Biochemist: The target is an AlpA family transcriptional regulator from bacteria: MQEVQVSTQAQFKHFTHNDRVIKLRDVIELTGLKKTSIYNLIKKNEFPKQITLARNSVGWVQSEVLQWVNDLMINRDLLH

The starting binder is a nanobody: QVQLVESGGRLVQTGGSLRLSCAASGDISSIIAMGWFRQAPGKEREFVAAILWNAGITYYADSVAGRFTISRDNAKNTVALQMNSLKPEDTAIYYCAAVSLDDDDVIYNYWGQGTQVTVSS

The two are predicted to dock like this:
Amino acid sequence: MQEVQVSTQAQFKHFTHNDRVIKLRDVIELTGLKKTSIYNLIKKNEFPKQITLARNSVGWVQSEVLQWVNDLMINRDLLH
Amino acid sequence: QVQLVESGGRLVQTGGSLRLSCAASGDISSIIAMGWFRQAPGKEREFVAAILWNAGITYYADSVAGRFTISRDNAKNTVALQMNSLKPEDTAIYYCAAVSLDDDDVIYNYWGQGTQVTVSS
Repeated sequence: MQEVQVSTQAQFKHFTHNDRVIKLRDVIELTGLKKTSIYNLIKKNEFPKQITLARNSVGWVQSEVLQWVNDLMINRDLLH
Repeated sequence: QVQLVESGGRLVQTGGSLRLSCAASGDISSIIAMGWFRQAPGKEREFVAAILWNAGITYYADSVAGRFTISRDNAKNTVALQMNSLKPEDTAIYYCAAVSLDDDDVIYNYWGQGTQVTVSS
């Protein structure tokens, strides 16, 4: 018995099924945010934390960026 | 400022289909994502589906994956939720939601008024 989810999981595979560490360029493409806006949000502690990959290499976990978007939509305190 | 208006909620039989629509107006250039949430009586509001505005990437709650499809029409600034194989547990008020970032990098979120979906046995 095949689950209807097969087509949805195929879509998620192209997007998120192998959760990955993404770089700033990928974050810009994913979210549509400008580079300056991302760093301003980081400075305000309003964006997912970077992770260190190597001495001079940082990135973000893609699923955490998506969860951040979801959390922003849910947050009722920002509806003022 | 963004205004969201939902439409399409109604009574439908188990196994049926229904399409919800959400029209966005105002400063839509600042939107970074739109989505759908639902709230059944006595339950907390739960995530249903979302679409990232720039990339067009969609994602879904496990409970609706494979049955619901979110899509957007950029020409009309409209997001739709196609709901197939509806079950009584899908009965809820469905809310359109958006999140935006203004020119001062302030985050805002918006909710529509909600549209009632009722799935009968």

Where do they meet?

Structural biologist: The binder's CDR2 covers target L30, L66 and V69, its CDR3 reaches target L41 and L72, and CDR3 and the framework surround target M73. Numbering is sequential along each chain, with no antibody scheme. All structures and binding effects here are computed predictions, not measurements.

Biochemist: Take L52V/N54K/N109R. Binder L52 touches target L30, L66 and V69, while N54 and N109 hydrogen-bond to the target backbone at E29 and M73. Should I expect better or worse binding?

Structural biologist: Worse, by prediction. No reliable pose emerges, so I can't single out an edit.

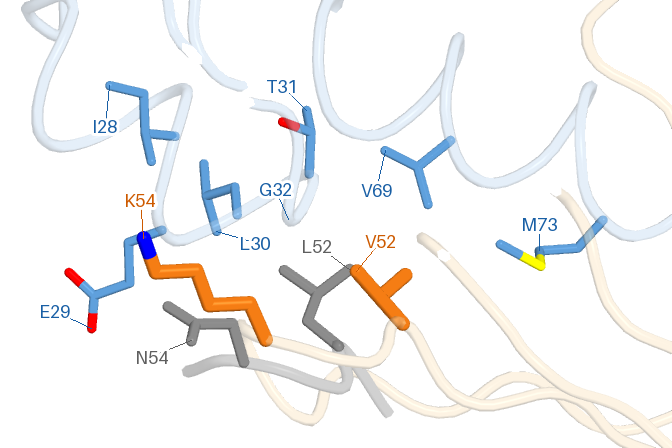
L52V and N54K near target E29, L30 and V69, with old side chains gray, new ones orange and target residues blue. Each close-up shows one of several predicted models, with close polar atoms joined by dashes; some don't hold up in repeat predictions, and the text doesn't count them.

Biochemist: True or false: M34I/L101I/N109R boosts affinity. Binder M34 grazes target M73, L101 rests on target L33 and L41, and N109 bonds to M73.

Structural biologist: False; predicted affinity drops, again without a trustworthy pose. Both variants contain N109R, but neither isolates it.

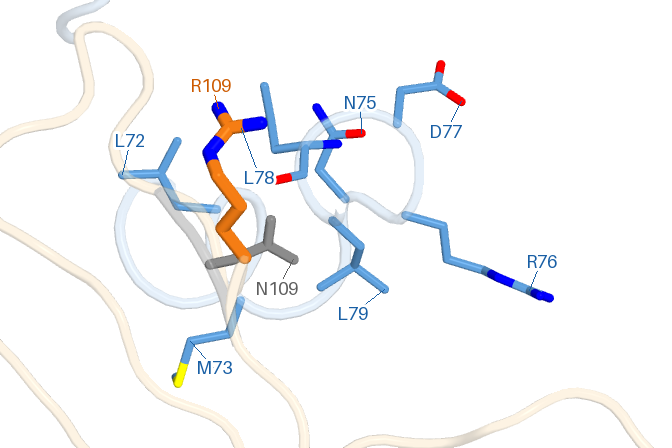
N109R, overlaid on the earlier pose, near target L72, M73 and N75.

Biochemist: Does A98N hurt? The alanine only brushes target M73.

Structural biologist: No, predicted binding is essentially unchanged. The asparagine finds no steady partner, and binder W111 loses target I74. We keep the starting design.

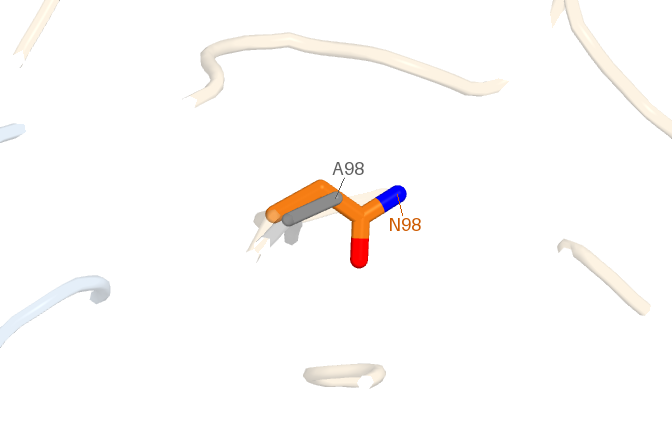
A98N, with the old binder overlaid on the new pose and no target residue close enough to draw.

Biochemist: What about ordering G35T/N54D/I107H? Binder G35 skims target M73, N54 bonds to target E29's backbone, and I107 touches target L41 and L72.

Structural biologist: Binding is predicted to be worse. The placement is too uncertain for contacts to explain why.

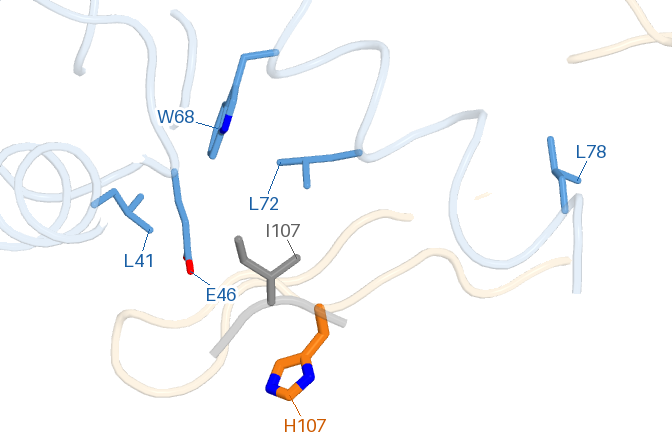
I107H near target L41, E46 and L72.

Biochemist: True or false: Y59W raises affinity. The tyrosine lies against target F12, F15 and N70, hydrogen-bonding to N70.

Structural biologist: True, predicted affinity rises. Tryptophan keeps those contacts and adds target L66 and V69. Its larger ring probably covers more hydrophobic surface while still offering a hydrogen-bond donor. This becomes the working design.

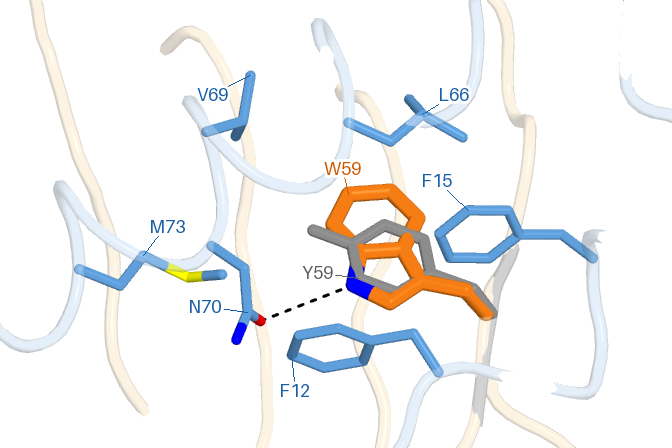
Y59W near target F15, L66, V69 and N70, with the old binder overlaid on the new pose.

Biochemist: Does L52F hurt? That leucine sits against target L30, L66 and V69.

Structural biologist: No, it helps greatly in the prediction. Phenylalanine holds all three and adds target T31, likely filling the hydrophobic patch better. The pose also shifts: binder N54 loses its bond to target E29, while N109 gains bonds to the target backbone at L72 and N75. We carry it forward.

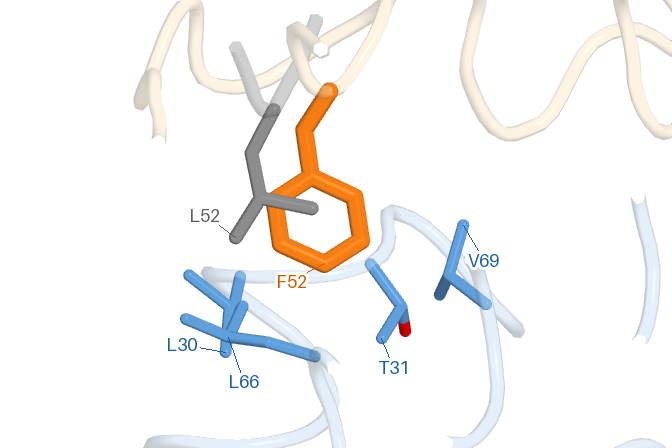
L52F among target L30, T31, L66 and V69.

Biochemist: Would A50E bind better or worse than the working design? The alanine is just within reach of target N70 and M73.

Structural biologist: Far worse, as modelled, with no dependable pose. My inference is that a larger, charged side chain is hard to bury there.

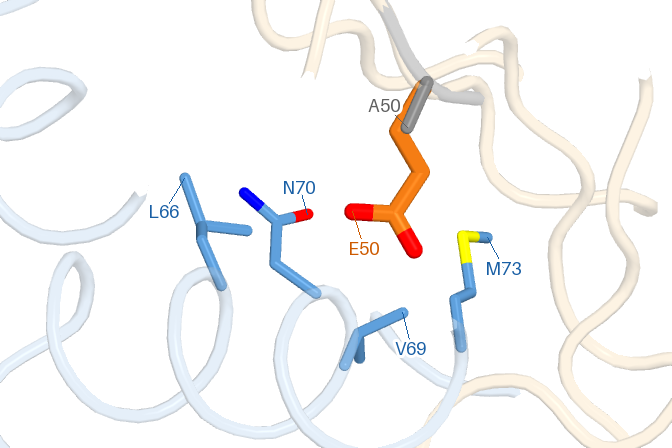
A50E, overlaid on the earlier pose, near target V69, N70 and M73.

Biochemist: True or false: I57V/L101M/I107K boosts affinity. Binder I57 touches target L30; L101 touches target L33 and L41; I107 touches target L41, L72 and L78.

Structural biologist: True, computed affinity goes up. V57 and M101 keep the same partners. K107 gives up L41 but forms a salt bridge with target E46 while still lying against L72 and L78. Binder Y108 and N109 also make new contacts with target L79. Lysine plausibly suits a greasy patch with an acid at its edge, though no edit is isolated. All three join the working design.

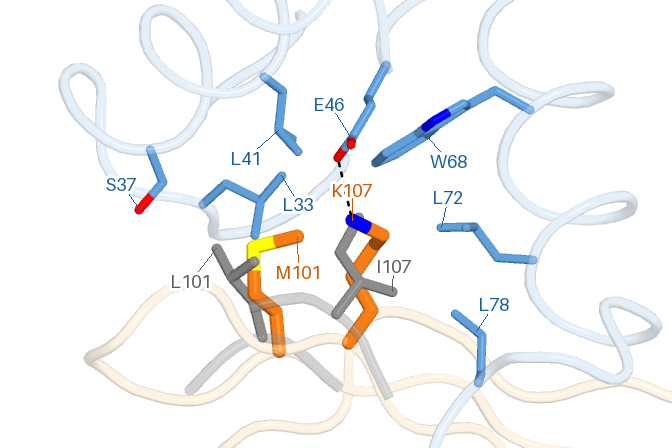
I107K and L101M near target L33, L41, E46 and L72.

Biochemist: Does N109R alone hurt? The asparagine now hydrogen-bonds to the target backbone at L72, M73 and N75, and its own backbone pairs with target L79.

Structural biologist: Yes, predicted binding falls sharply. Of those bonds, arginine keeps only the one to M73, and a new salt bridge from binder D103 to target K34 doesn't compensate. Arginine is probably too long to fit where the compact amide sits.

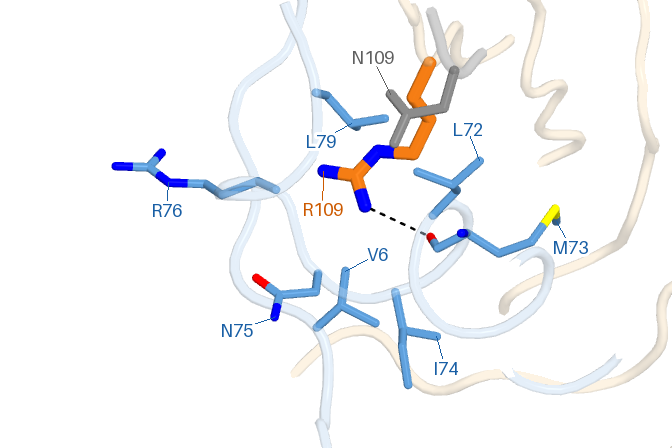
N109R near target L72, M73, N75 and L79.

Biochemist: Suppose I order A33T, where the alanine lightly touches target V69 and M73. Better or worse?

Structural biologist: Much worse, according to the prediction. Threonine presses on both, and binder N109 loses its backbone pairing with target L79. A branched side chain may crowd this spot, so closer contact needn't mean a better fit.

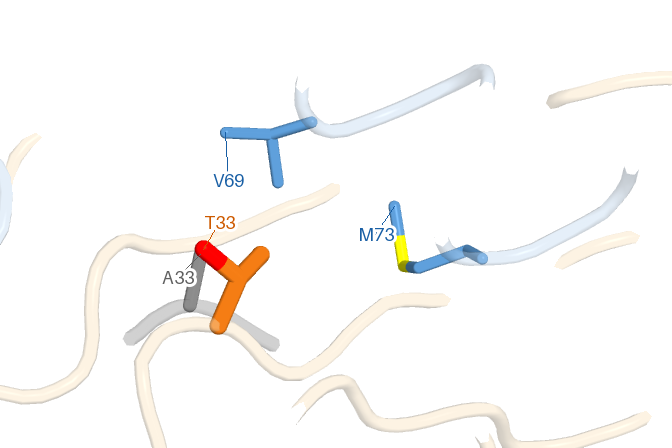
A33T beside target V69 and M73.

Biochemist: True or false: N109G, replacing the asparagine that bonds to target L72, M73 and N75, improves affinity.

Structural biologist: False; predicted affinity declines, though less than with arginine. Glycine only grazes target L79, and binder Y108 and Y110 let go of target L79 and H80. The amide seems to help hold the target's tail in place.

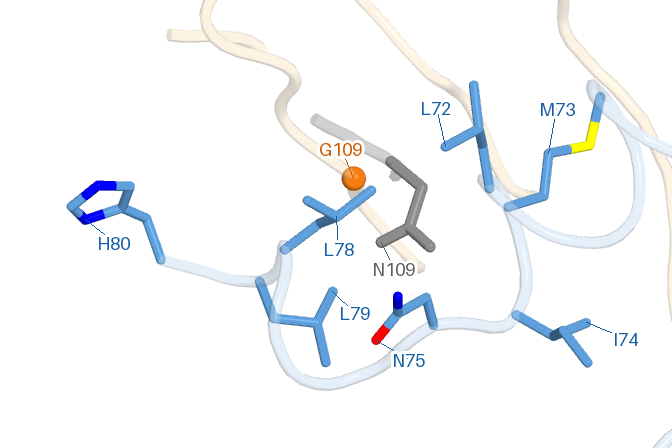
N109G near target M73, N75, L79 and H80.

Biochemist: Does W59I hurt? The tryptophan covers target F15, L66 and V69 and bonds to N70.

Structural biologist: Yes, modelled binding weakens. Isoleucine touches F15 and N70 but loses L66, V69 and the hydrogen bond. Being hydrophobic apparently isn't enough without the ring's reach and donor.

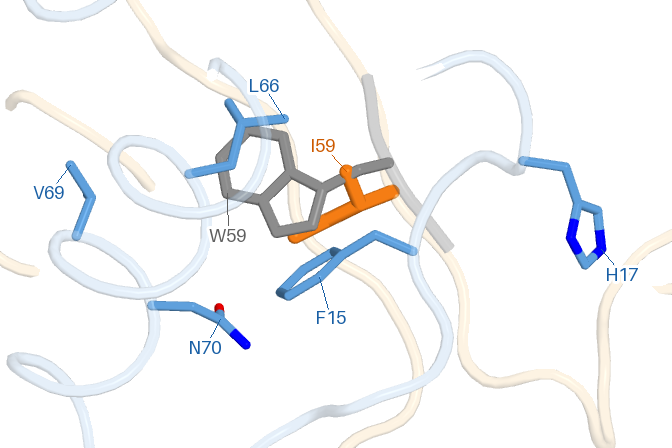
W59I near target F15, L66, V69 and N70.

Biochemist: How would A50P/A55L/K107S compare? Binder A50 brushes target N70 and M73, A55 touches target L30, and K107 pairs with target E46 over L72 and L78.

Structural biologist: It's predicted to bind far worse. The pose moves, P50 meets M73, L55 trades L30 for target E29, and S107 retains only L72. Losing the salt bridge may contribute, but the edits can't be separated.

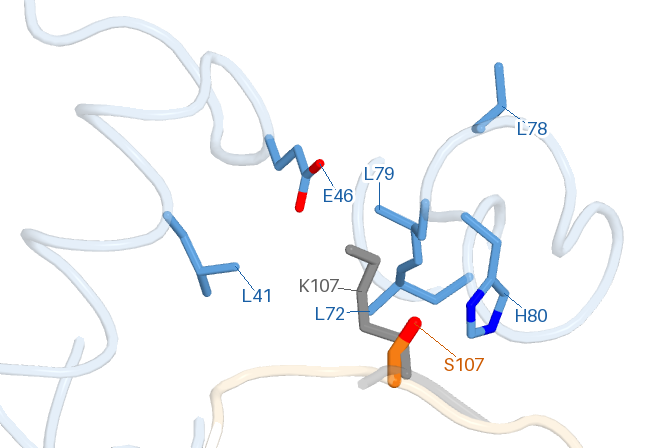
K107S near target E46, L72 and L78.

Biochemist: True or false: A98F increases affinity. This alanine has only glancing contact with target M73.

Structural biologist: False; expected affinity goes down. The ring still hardly reaches M73, but the pose shifts and binder D104 displaces D105 at target S37 and N40. The bulk may disturb CDR3 without adding useful contact.

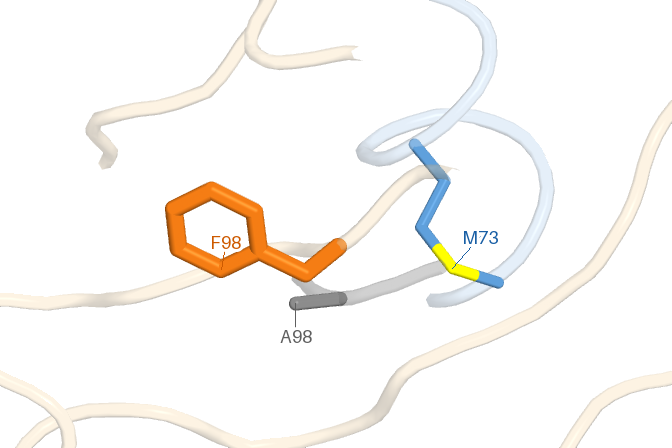
A98F near target M73.

Biochemist: Does A97F hurt? That alanine rests directly against target M73.

Structural biologist: Yes, severely in the prediction, and no convincing pose remains. There is probably no room for a ring against the methionine.

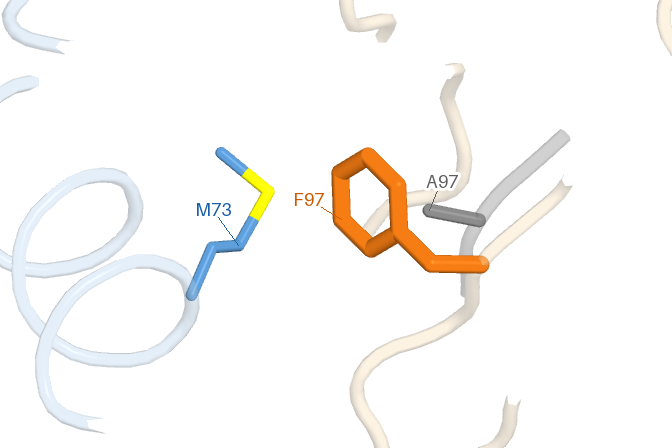
A97F near target M73.

Biochemist: I'm considering I32T. The isoleucine contacts target T31 and L33. Better or worse?

Structural biologist: Predicted binding is far worse. Threonine keeps T31 but loses L33, and binder W111 loses a hydrogen bond to target M73's backbone. A shorter, more polar side chain likely covers the leucine poorly.

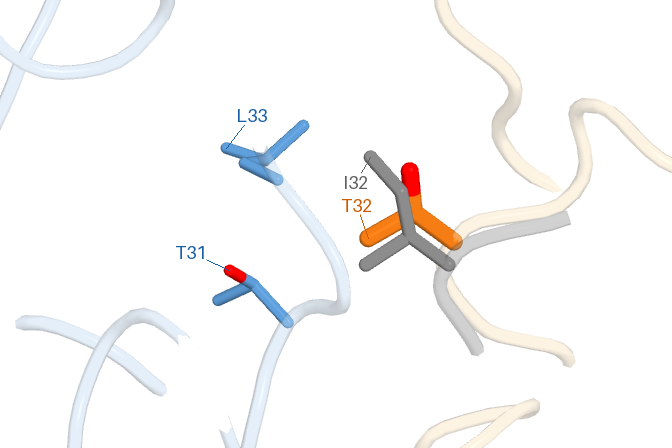
I32T beside target T31 and L33.

Biochemist: True or false: N109D boosts affinity. It swaps the amide bonded to target L72, M73 and N75 for a similarly sized acid.

Structural biologist: False; computed affinity drops steeply. Aspartate forms a salt bridge with target R76, but the backbone bonds vanish, the pose shifts and binder K107 loses target E46. Aspartate can't donate hydrogen bonds to backbone carbonyls. With arginine and glycine, that suggests this position needs a compact donor.

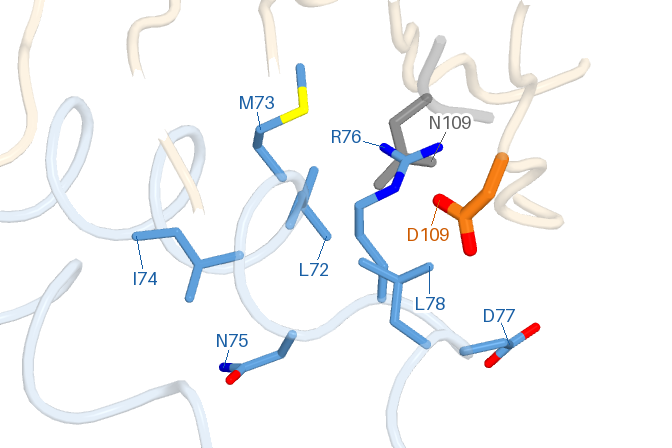
N109D near target M73, N75 and R76.

Biochemist: Does D105L hurt? The aspartate hydrogen-bonds to target S37 and N40.

Structural biologist: No, predicted binding stays about level. Leucine lies against target S37, N40 and L41, so added packing may offset the lost bonds. The working design keeps D105.

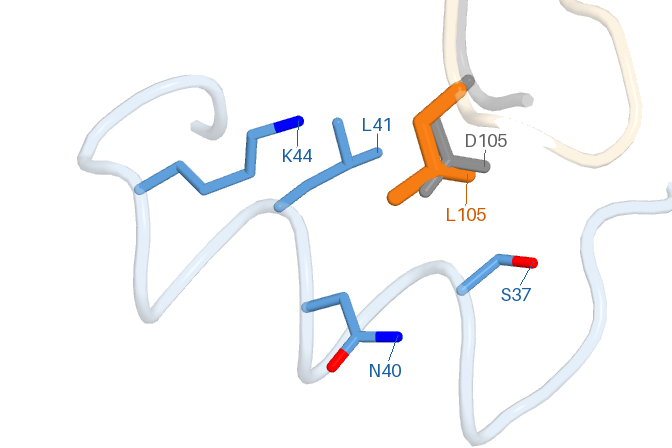
D105L near target S37, N40 and L41.

Biochemist: And if I order A50Y/A97R/Y108F? Binder A50 skims target N70 and M73, A97 touches M73, and Y108 touches target L79.

Structural biologist: Expect far worse binding. Y50 hydrogen-bonds to N70 and R97 to M73's backbone, but F108 has no steady contact. The pose shifts, separating binder I32 and F52 from target T31, and binder F47 from N70. Crowding around M73 would fit the single edits at 50 and 97, though I can't apportion blame.

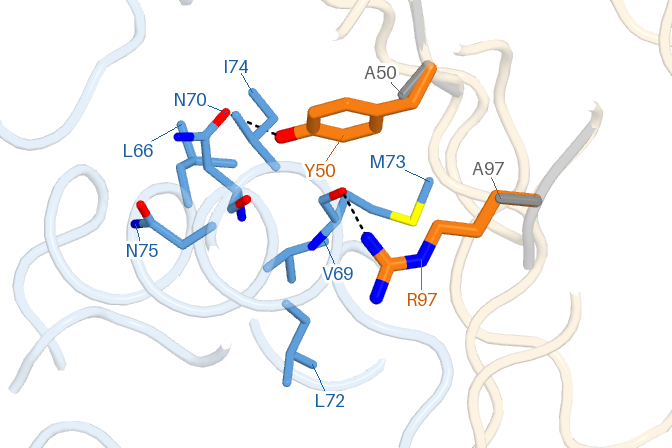
A50Y and A97R near target N70 and M73, with the old binder overlaid on the new pose.

Biochemist: Which design comes out best overall?

Structural biologist: The one carrying L52F/I57V/Y59W/L101M/I107K. It has a confidently modelled interface and is predicted to bind far better than the start: QVQLVESGGRLVQTGGSLRLSCAASGDISSIIAMGWFRQAPGKEREFVAAIFWNAGVTWYADSVAGRFTISRDNAKNTVALQMNSLKPEDTAIYYCAAVSMDDDDVKYNYWGQGTQVTVSS

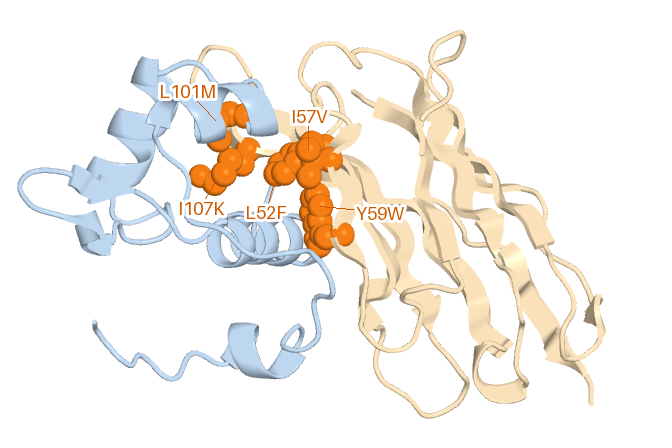
The final complex, target pale blue and binder pale orange, with side chains that differ from the start as orange spheres.

Biochemist: So what does this target want from a binder?

Structural biologist: The predictions favor large aromatics over target L66 and V69: phenylalanine at binder 52, and tryptophan at 59, which also bonds to target N70. They favor hydrophobic I32 against target L33, and asparagine at 109 to engage the target backbone from L72 to N75. K107 near target E46 and M101 against target L33 and L41 look suitable, though their support comes from combined edits.

Around target M73, which binder F37, V99 and W111 also contact, the predictions favor keeping alanine at binder 33, 50 and 97. Position 105 accepts aspartate or leucine, and 98 tolerates asparagine better than phenylalanine. Avoid crowding M73, shrinking 32 or 59, or giving up N109's backbone bonds, even for a new salt bridge.